# Changing an antibody Fv against a dehydrogenase

Dehydrogenase target sequence: MSDMDILAIASLSPNEREAKMGQLFQQLMPLSESEQVAALHNLIKEMAEKANDEQYKNLCLTNLKLAAALPDEELKRFLAVRMKASGELPKNLAERDLNLMQESLGEVDAQIRDKITRNMQ

Starting antibody, numbered sequentially along each chain: VH: EVQLVQSGAEVKKPGESLRISCKGSGYTFTDSDIEWVRQMPGKGLEWMGDIDPGDSFITYSPSFQGHVTISADKSISTAYLQWSSLKASDTAMYYCARSRSILLPPADYWGQGTLVTVSS VL: DIVMTQTPLSLPVTPGEPASISCKSSQSLEKGVFRPVSLTWYLQKPGQSPQLLIYWVSKRASGVPDRFSGSGSGTDFTLKISRVEAEDVGVYYCQNEKNLIITFGQGTKLEIK

Predicted complex (target, then binder):
Amino acid sequence: MSDMDILAIASLSPNEREAKMGQLFQQLMPLSESEQVAALHNLIKEMAEKANDEQYKNLCLTNLKLAAALPDEELKRFLAVRMKASGELPKNLAERDLNLMQESLGEVDAQIRDKITRNMQ
Amino acid sequence: EVQLVQSGAEVKKPGESLRISCKGSGYTFTDSDIEWVRQMPGKGLEWMGDIDPGDSFITYSPSFQGHVTISADKSISTAYLQWSSLKASDTAMYYCARSRSILLPPADYWGQGTLVTVSS
Amino acid sequence: DIVMTQTPLSLPVTPGEPASISCKSSQSLEKGVFRPVSLTWYLQKPGQSPQLLIYWVSKRASGVPDRFSGSGSGTDFTLKISRVEAEDVGVYYCQNEKNLIITFGQGTKLEIK
């Protein structure tokens, strides 16, 4: 997890970015909830402080696509962890994260958007 | 127990400077923002701005930008509201409040208020 | 940017009767599926600091009796008290946050008549 440069990943081609972020997903999933929140908090904080909007949206679009591939129950758990990690950020960084996540949701395929939306409670 | 304790009442003259304080305890001070809210005598609440003590990020209300300075000293868990030159129209009660992420309950703890009176 | 308009500004109520306070925003407060609507209600009792009652439109803060309820969407929001008690006297404020800017309504003074 900490060995990956999230900004470098944001600059990869879509296919390479998807592969690298898929590896991060696989490393994340076996962690406890508290460990998942801590890992995501650190990644999102770095994105929110350092990424430009294009890099940020690239990461969000890829994340939404990968998350939508999860079964519904796993997606609900991931979304809960993802939102908790964002909510523990400083207010201005959480605002940026939530705005760009929402914009990205409007740009994904309808199937992905529908899957994410129905698993948000 | 979360507490926000504000400095005592002030009686000042126009043109004088003033700094009032809000000390947080019972929580990790840098995990939350501190908001400042003005209430003029007999009037409603007006948001002045807030500060993240962790990185010193400040947001001012457009109505108060340039008229006050918000700051914090995280080493003593204290936020400040400051005027370089008070006016009679600054007479009001000033509250601080703890503000957390938009995904947590907002402004859940408030200080007791600091009355500032500015008169000739 | 956003103006929060409360009605009524003064609300005399007989104890035991219901009360309803309207808060209307100049723009929709809906922000999408990832963002709760940042519509909050506070009560300031006489001589006291404000206290949180309701957040995210309808969530009661800890310790707030269930006779208080919040509802609404878009631009129109309502705080209801099912049976007013003497301890409910004070000024009720709605509040919104958008783009890190916080705006209060003018306040509604609830009084026992």

All structures and binding effects here are computed, and confirming them would take experiments.

## 1. Heavy L104I and light E97D

The variant with heavy L104I and light E97D is a poorer predicted binder than the starting antibody, which remains the parent sequence. Originally, heavy L104 grazes target G87, and light E97 lies near the similarly charged target E95. Both changes are conservative, but the variant cannot be placed reliably on the target, so its contacts offer no explanation.

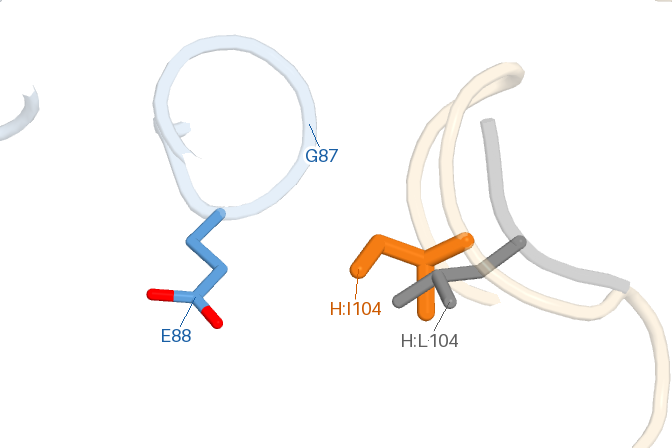
Heavy L104I beside target G87 and E88, with the old side chain in gray, the new one in orange and target residues in blue. Only one of the repeated predictions is pictured each time, with dashes for its possible hydrogen bonds; the text goes by what most predictions agree on, which may be fewer bonds.

## 2. Heavy D50S and light R35N

With heavy D50S and light R35N, the antibody is predicted to bind much more tightly, and it becomes the parent sequence. Heavy S50 gives up the aspartate's salt bridge to target K91. Light N35 still rests against target L98 but lacks the arginine's salt bridge to target E95 and hydrogen bond to target N99.

Elsewhere, heavy S101 loses a hydrogen bond to the backbone of target G87, while heavy L104 settles against target K84, G87 and E88. This packing may offset the lost polar contacts, but it hardly explains so large a gain, and neither change can be credited alone.

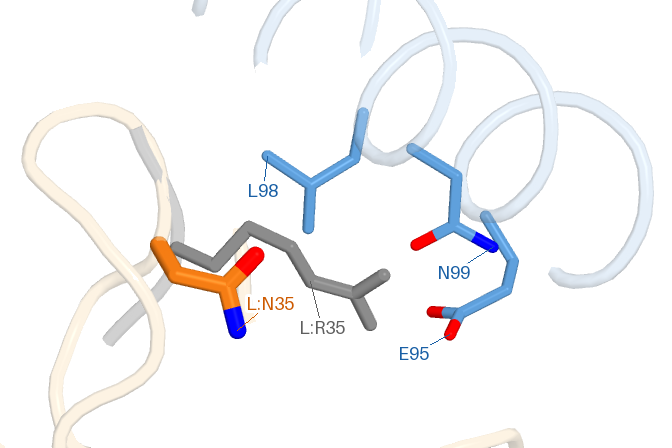
Light R35N with target E95, L98 and N99.

## 3. Light G32Y and V33T

Combining light G32Y and V33T is predicted to be harmful, so the parent sequence stays. Light Y32 leans on target Q102, which the glycine only brushes. Light T33 keeps the valine's backbone hydrogen bond to target Q102 and its packing against target L105, T117 and M120. However, the parent's salt bridge between light K31 and target E95 disappears. That loss, or a hydroxyl on a largely nonpolar patch, may be the cost.

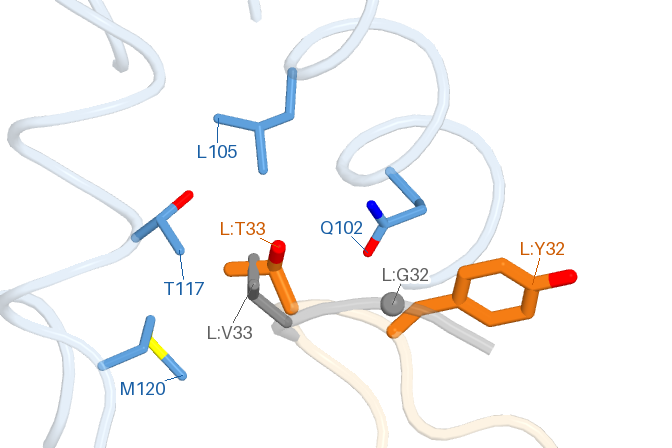
Light G32Y and V33T with target Q102, L105, T117 and M120.

## 4. Heavy D52I and S101E

Heavy D52I and S101E are predicted to destabilize the complex greatly and are not kept. Heavy D52 skims target P90 and N92, whereas the isoleucine lies against target K91 and N92. Heavy E101 retains contact with target G87 and reaches target E88, where the two acids may repel. Although other contacts form, heavy L103 loses target S86 and heavy L104 loses target K84 and G87, suggesting that CDR-H3 sits less well.

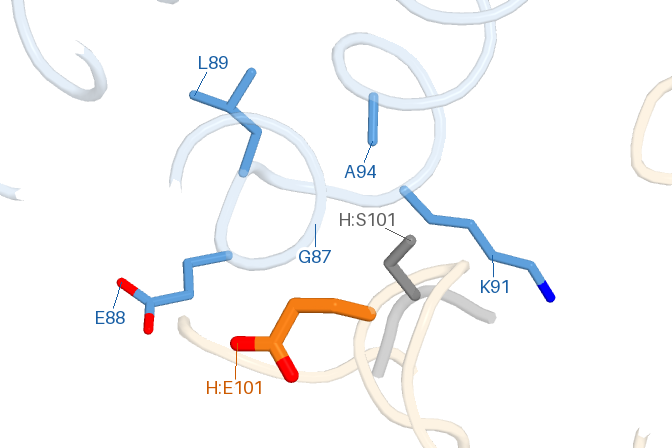
Heavy S101E with target G87, E88, L89, K91 and A94.

## 5. Heavy S101T and light N35F

The pair heavy S101T and light N35F is predicted to be tolerated, with no clear gain, and the parent sequence stands. Heavy T101 keeps contact with target G87, hydrogen-bonds to its backbone and also meets target K91 and A94. Light F35 extends the asparagine's contact with target L98 to target N99 and Q102. Both sites appear to have room, though heavy L104 loses target K84 and the added contacts bring no net benefit.

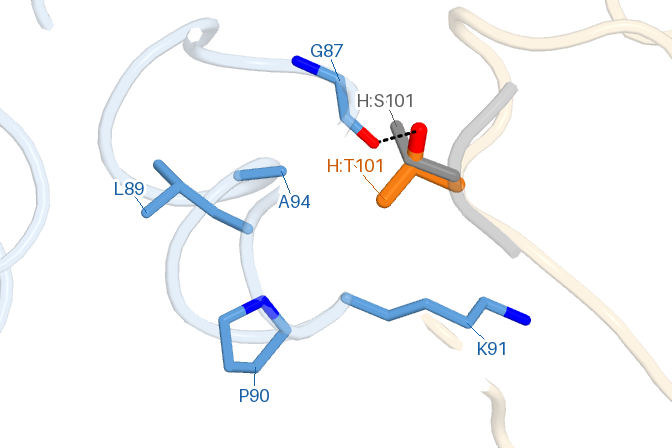
Heavy S101T with target G87, L89, P90, K91 and A94.

## 6. Light G32I and V33K

Light G32I with V33K gives a much poorer predicted binder, which is set aside. Light I32, like the glycine, scarcely reaches target Q102. Light K33 touches target Q102 and L105 but loses the valine's backbone hydrogen bond and its contacts with target T117 and M120. The bridge from light K31 to target E95 also breaks. A long, charged side chain probably suits this mostly hydrophobic patch poorly.

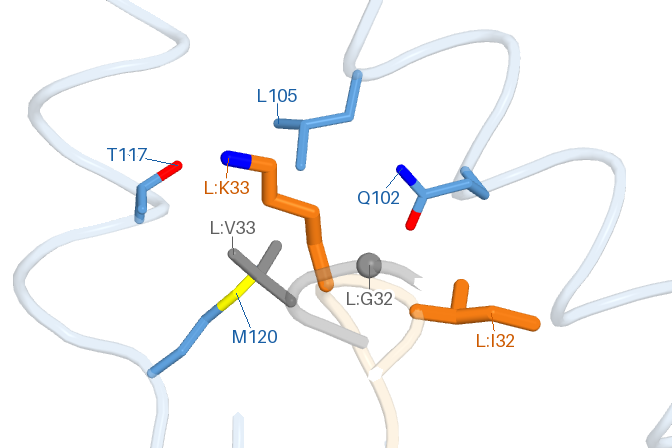
Light G32I and V33K with target Q102, L105, T117 and M120.

## 7. Heavy S99N and light I102Q

Carrying heavy S99N and light I102Q, this variant is predicted to bind far more weakly and is dropped. Heavy S99 hydrogen-bonds to target K91, which the asparagine only grazes. Light position 102 has little contact with that lysine either way. Despite gains nearby, heavy L103 loses target M83 and heavy L104 loses target K84 and G87. The small serine may help position CDR-H3, though its role is not isolated.

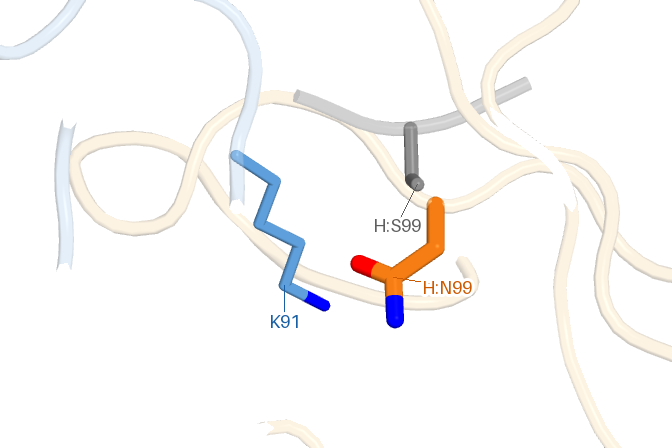
Heavy S99N with target K91.

## 8. Light V33L and F34V

Together, light V33L and F34V are predicted to be very damaging, and neither is retained. Light L33 keeps only target L105 among the valine's partners. Light F34 spans target M83, M101, Q102, L105, I116 and M120; its replacement loses the last three and gains target L98. The light K31 salt bridge goes too. Both new residues are hydrophobic, so size and shape probably matter here as well.

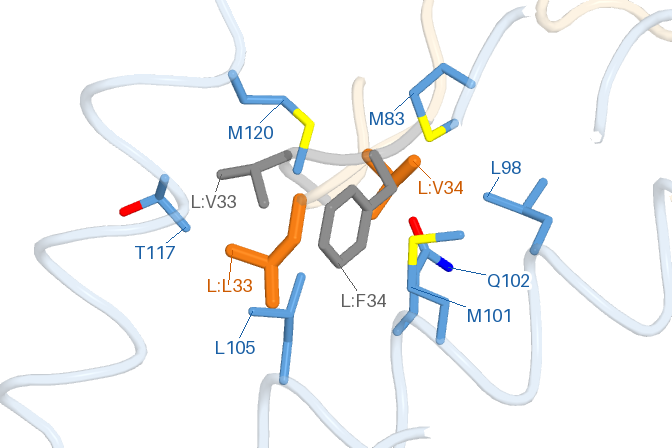
Light V33L and F34V with target M83, L98, M101, Q102, L105, T117 and M120.

## 9. Heavy D33Y and light L100Y

Introducing heavy D33Y and light L100Y is predicted to destabilize the complex substantially, leaving the parent sequence in place. Heavy Y33 stays against target K91 and adds a hydrogen bond to its backbone. Light Y100 keeps the leucine's contacts with target K91, N92 and E95, and bonds to the backbone of the first two. Meanwhile, heavy S99 loses its bond to target K91, and heavy L104 loses target K84. Two bulky rings may crowd the lysine's surroundings.

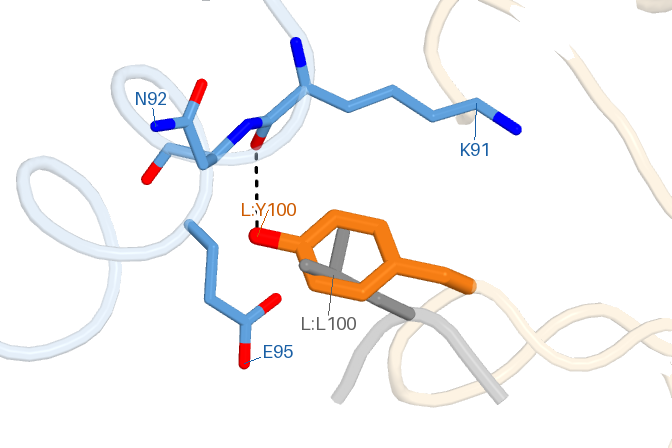
Light L100Y with target K91, N92 and E95.

## 10. Heavy F57Y and L103R

Heavy F57Y plus L103R is predicted to be strongly harmful and is not carried forward. Either ring at heavy position 57 rests on target N92. Heavy L103 covers target M83, S86, G87 and L98, but the arginine keeps only target M83 and G87. Neighboring heavy L104 also loses target K84 and E88. A plausible cause is the charge placed on an uncharged helical surface.

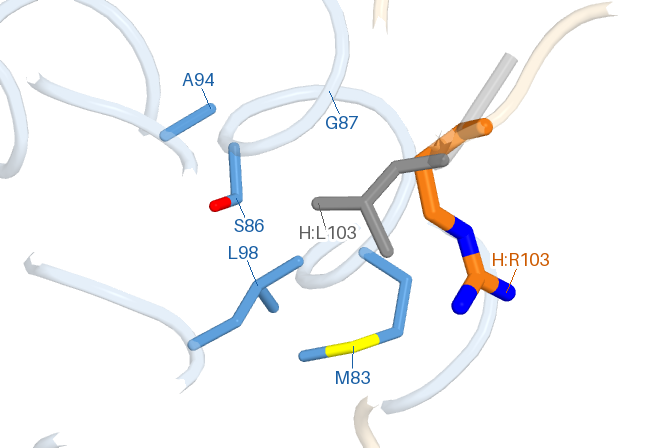
Heavy L103R with target M83, S86, G87, A94 and L98.

## 11. Heavy L103Q and light L100Y

The variant with heavy L103Q and light L100Y is a far poorer predicted binder and is discarded. Heavy Q103 gains a hydrogen bond to target S86 but loses the leucine's contact with target M83. Light Y100 keeps target K91 and N92 while losing target E95. The new bond may be a poor exchange for nonpolar packing, although the tyrosine, shared with variant 9, could also be responsible.

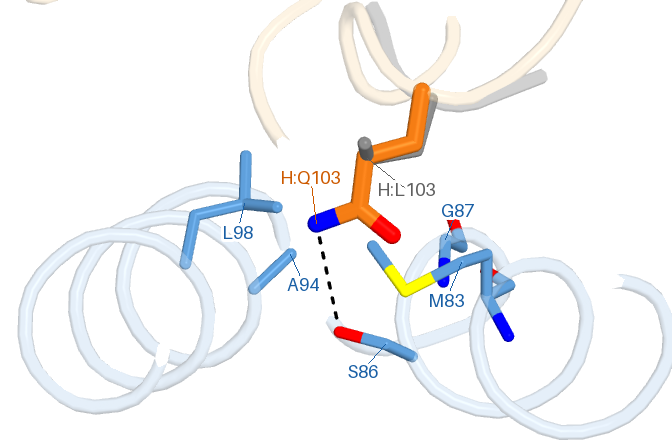
Heavy L103Q with target M83, S86, G87, A94 and L98.

## 12. Heavy S99Y and light F34E

Heavy S99Y and light F34E are predicted to be severely damaging, so the parent sequence continues. No reliable bound structure emerges, leaving only the old contacts as a guide. Tyrosine may not fit where heavy S99 bonds to target K91, and glutamate would put a charge into the hydrophobic site that light F34 fills.

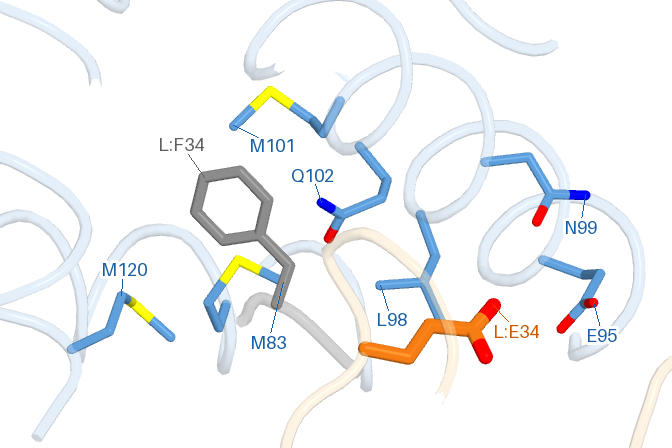
Light F34E, overlaid on the parent's bound position, with target M83, E95, L98, N99, M101, Q102 and M120.

## 13. Heavy S50D and D52Y

Making heavy S50D and D52Y is predicted to be advantageous, and both enter the parent sequence. Heavy S50 has no stable target contact, and restoring aspartate recovers the salt bridge to target K91. Heavy Y52 lies against target P90, which heavy D52 only skims, and aromatic rings often pair well with proline. Either gain, or both, may outweigh the lost contact between heavy L104 and target K84.

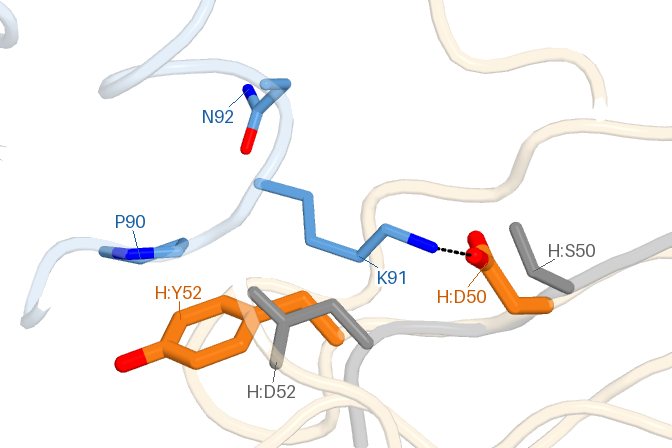
Heavy S50D and D52Y with target P90, K91 and N92.

## 14. Heavy L104Y and light N35M

With heavy L104Y and light N35M, the variant is predicted to bind more weakly than the new parent sequence and is not kept. Heavy Y104 touches target G87 and E88 as the leucine does, and light M35 firms up a marginal contact with target L98. A backbone hydrogen bond forms from light N99 to target E95, but heavy S101 loses target G87 and light V33 loses target L105. The larger side chains may be displacing their neighbors.

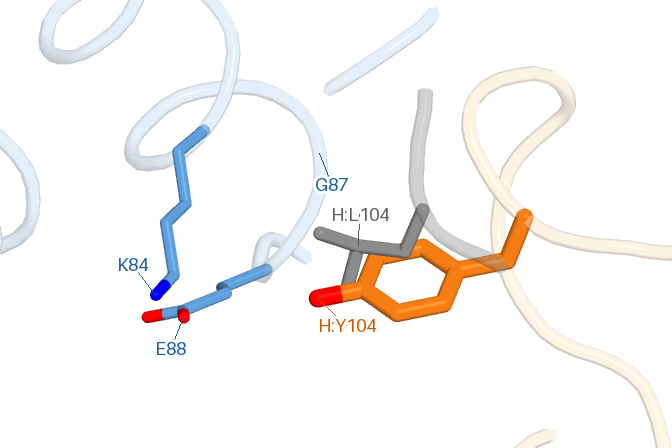
Heavy L104Y with target K84, G87 and E88.

## The final design and what the predictions favor

Variant 13 is the best overall and is predicted to bind much more tightly than the starting antibody. Because heavy position 50 returns to aspartate, its net changes are heavy D52Y and light R35N.

Final sequence: VH: EVQLVQSGAEVKKPGESLRISCKGSGYTFTDSDIEWVRQMPGKGLEWMGDIYPGDSFITYSPSFQGHVTISADKSISTAYLQWSSLKASDTAMYYCARSRSILLPPADYWGQGTLVTVSS VL: DIVMTQTPLSLPVTPGEPASISCKSSQSLEKGVFNPVSLTWYLQKPGQSPQLLIYWVSKRASGVPDRFSGSGSGTDFTLKISRVEAEDVGVYYCQNEKNLIITFGQGTKLEIK

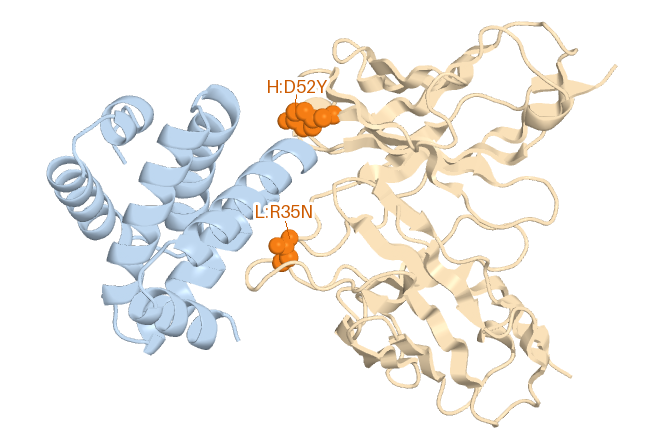
The final complex, with the target in pale blue, the antibody in pale orange and side chains that differ from the start as orange spheres.

Since every variant pairs two changes, preferences at single positions are inferences. The predictions favor well-fitted hydrophobic side chains on the target's helices: an aromatic ring at light F34 and a compact valine at light V33 around target L105 and M120, and leucine at heavy L103 against target M83 and L98.

Around target K91, they favor small polar or acidic partners: heavy D33, D50 and S99, and light E97. Heavy Y52 covers the adjacent target P90, heavy F57 and light L100 meet target N92, and light K31 pairs with target E95. Heavy position 101 and light position 35 allow some variety.

The predictions argue against charged or polar replacements at the hydrophobic anchors, an acid next to target E88, and extra bulk around target K91. New contacts tend not to pay when they come at the expense of existing loop packing.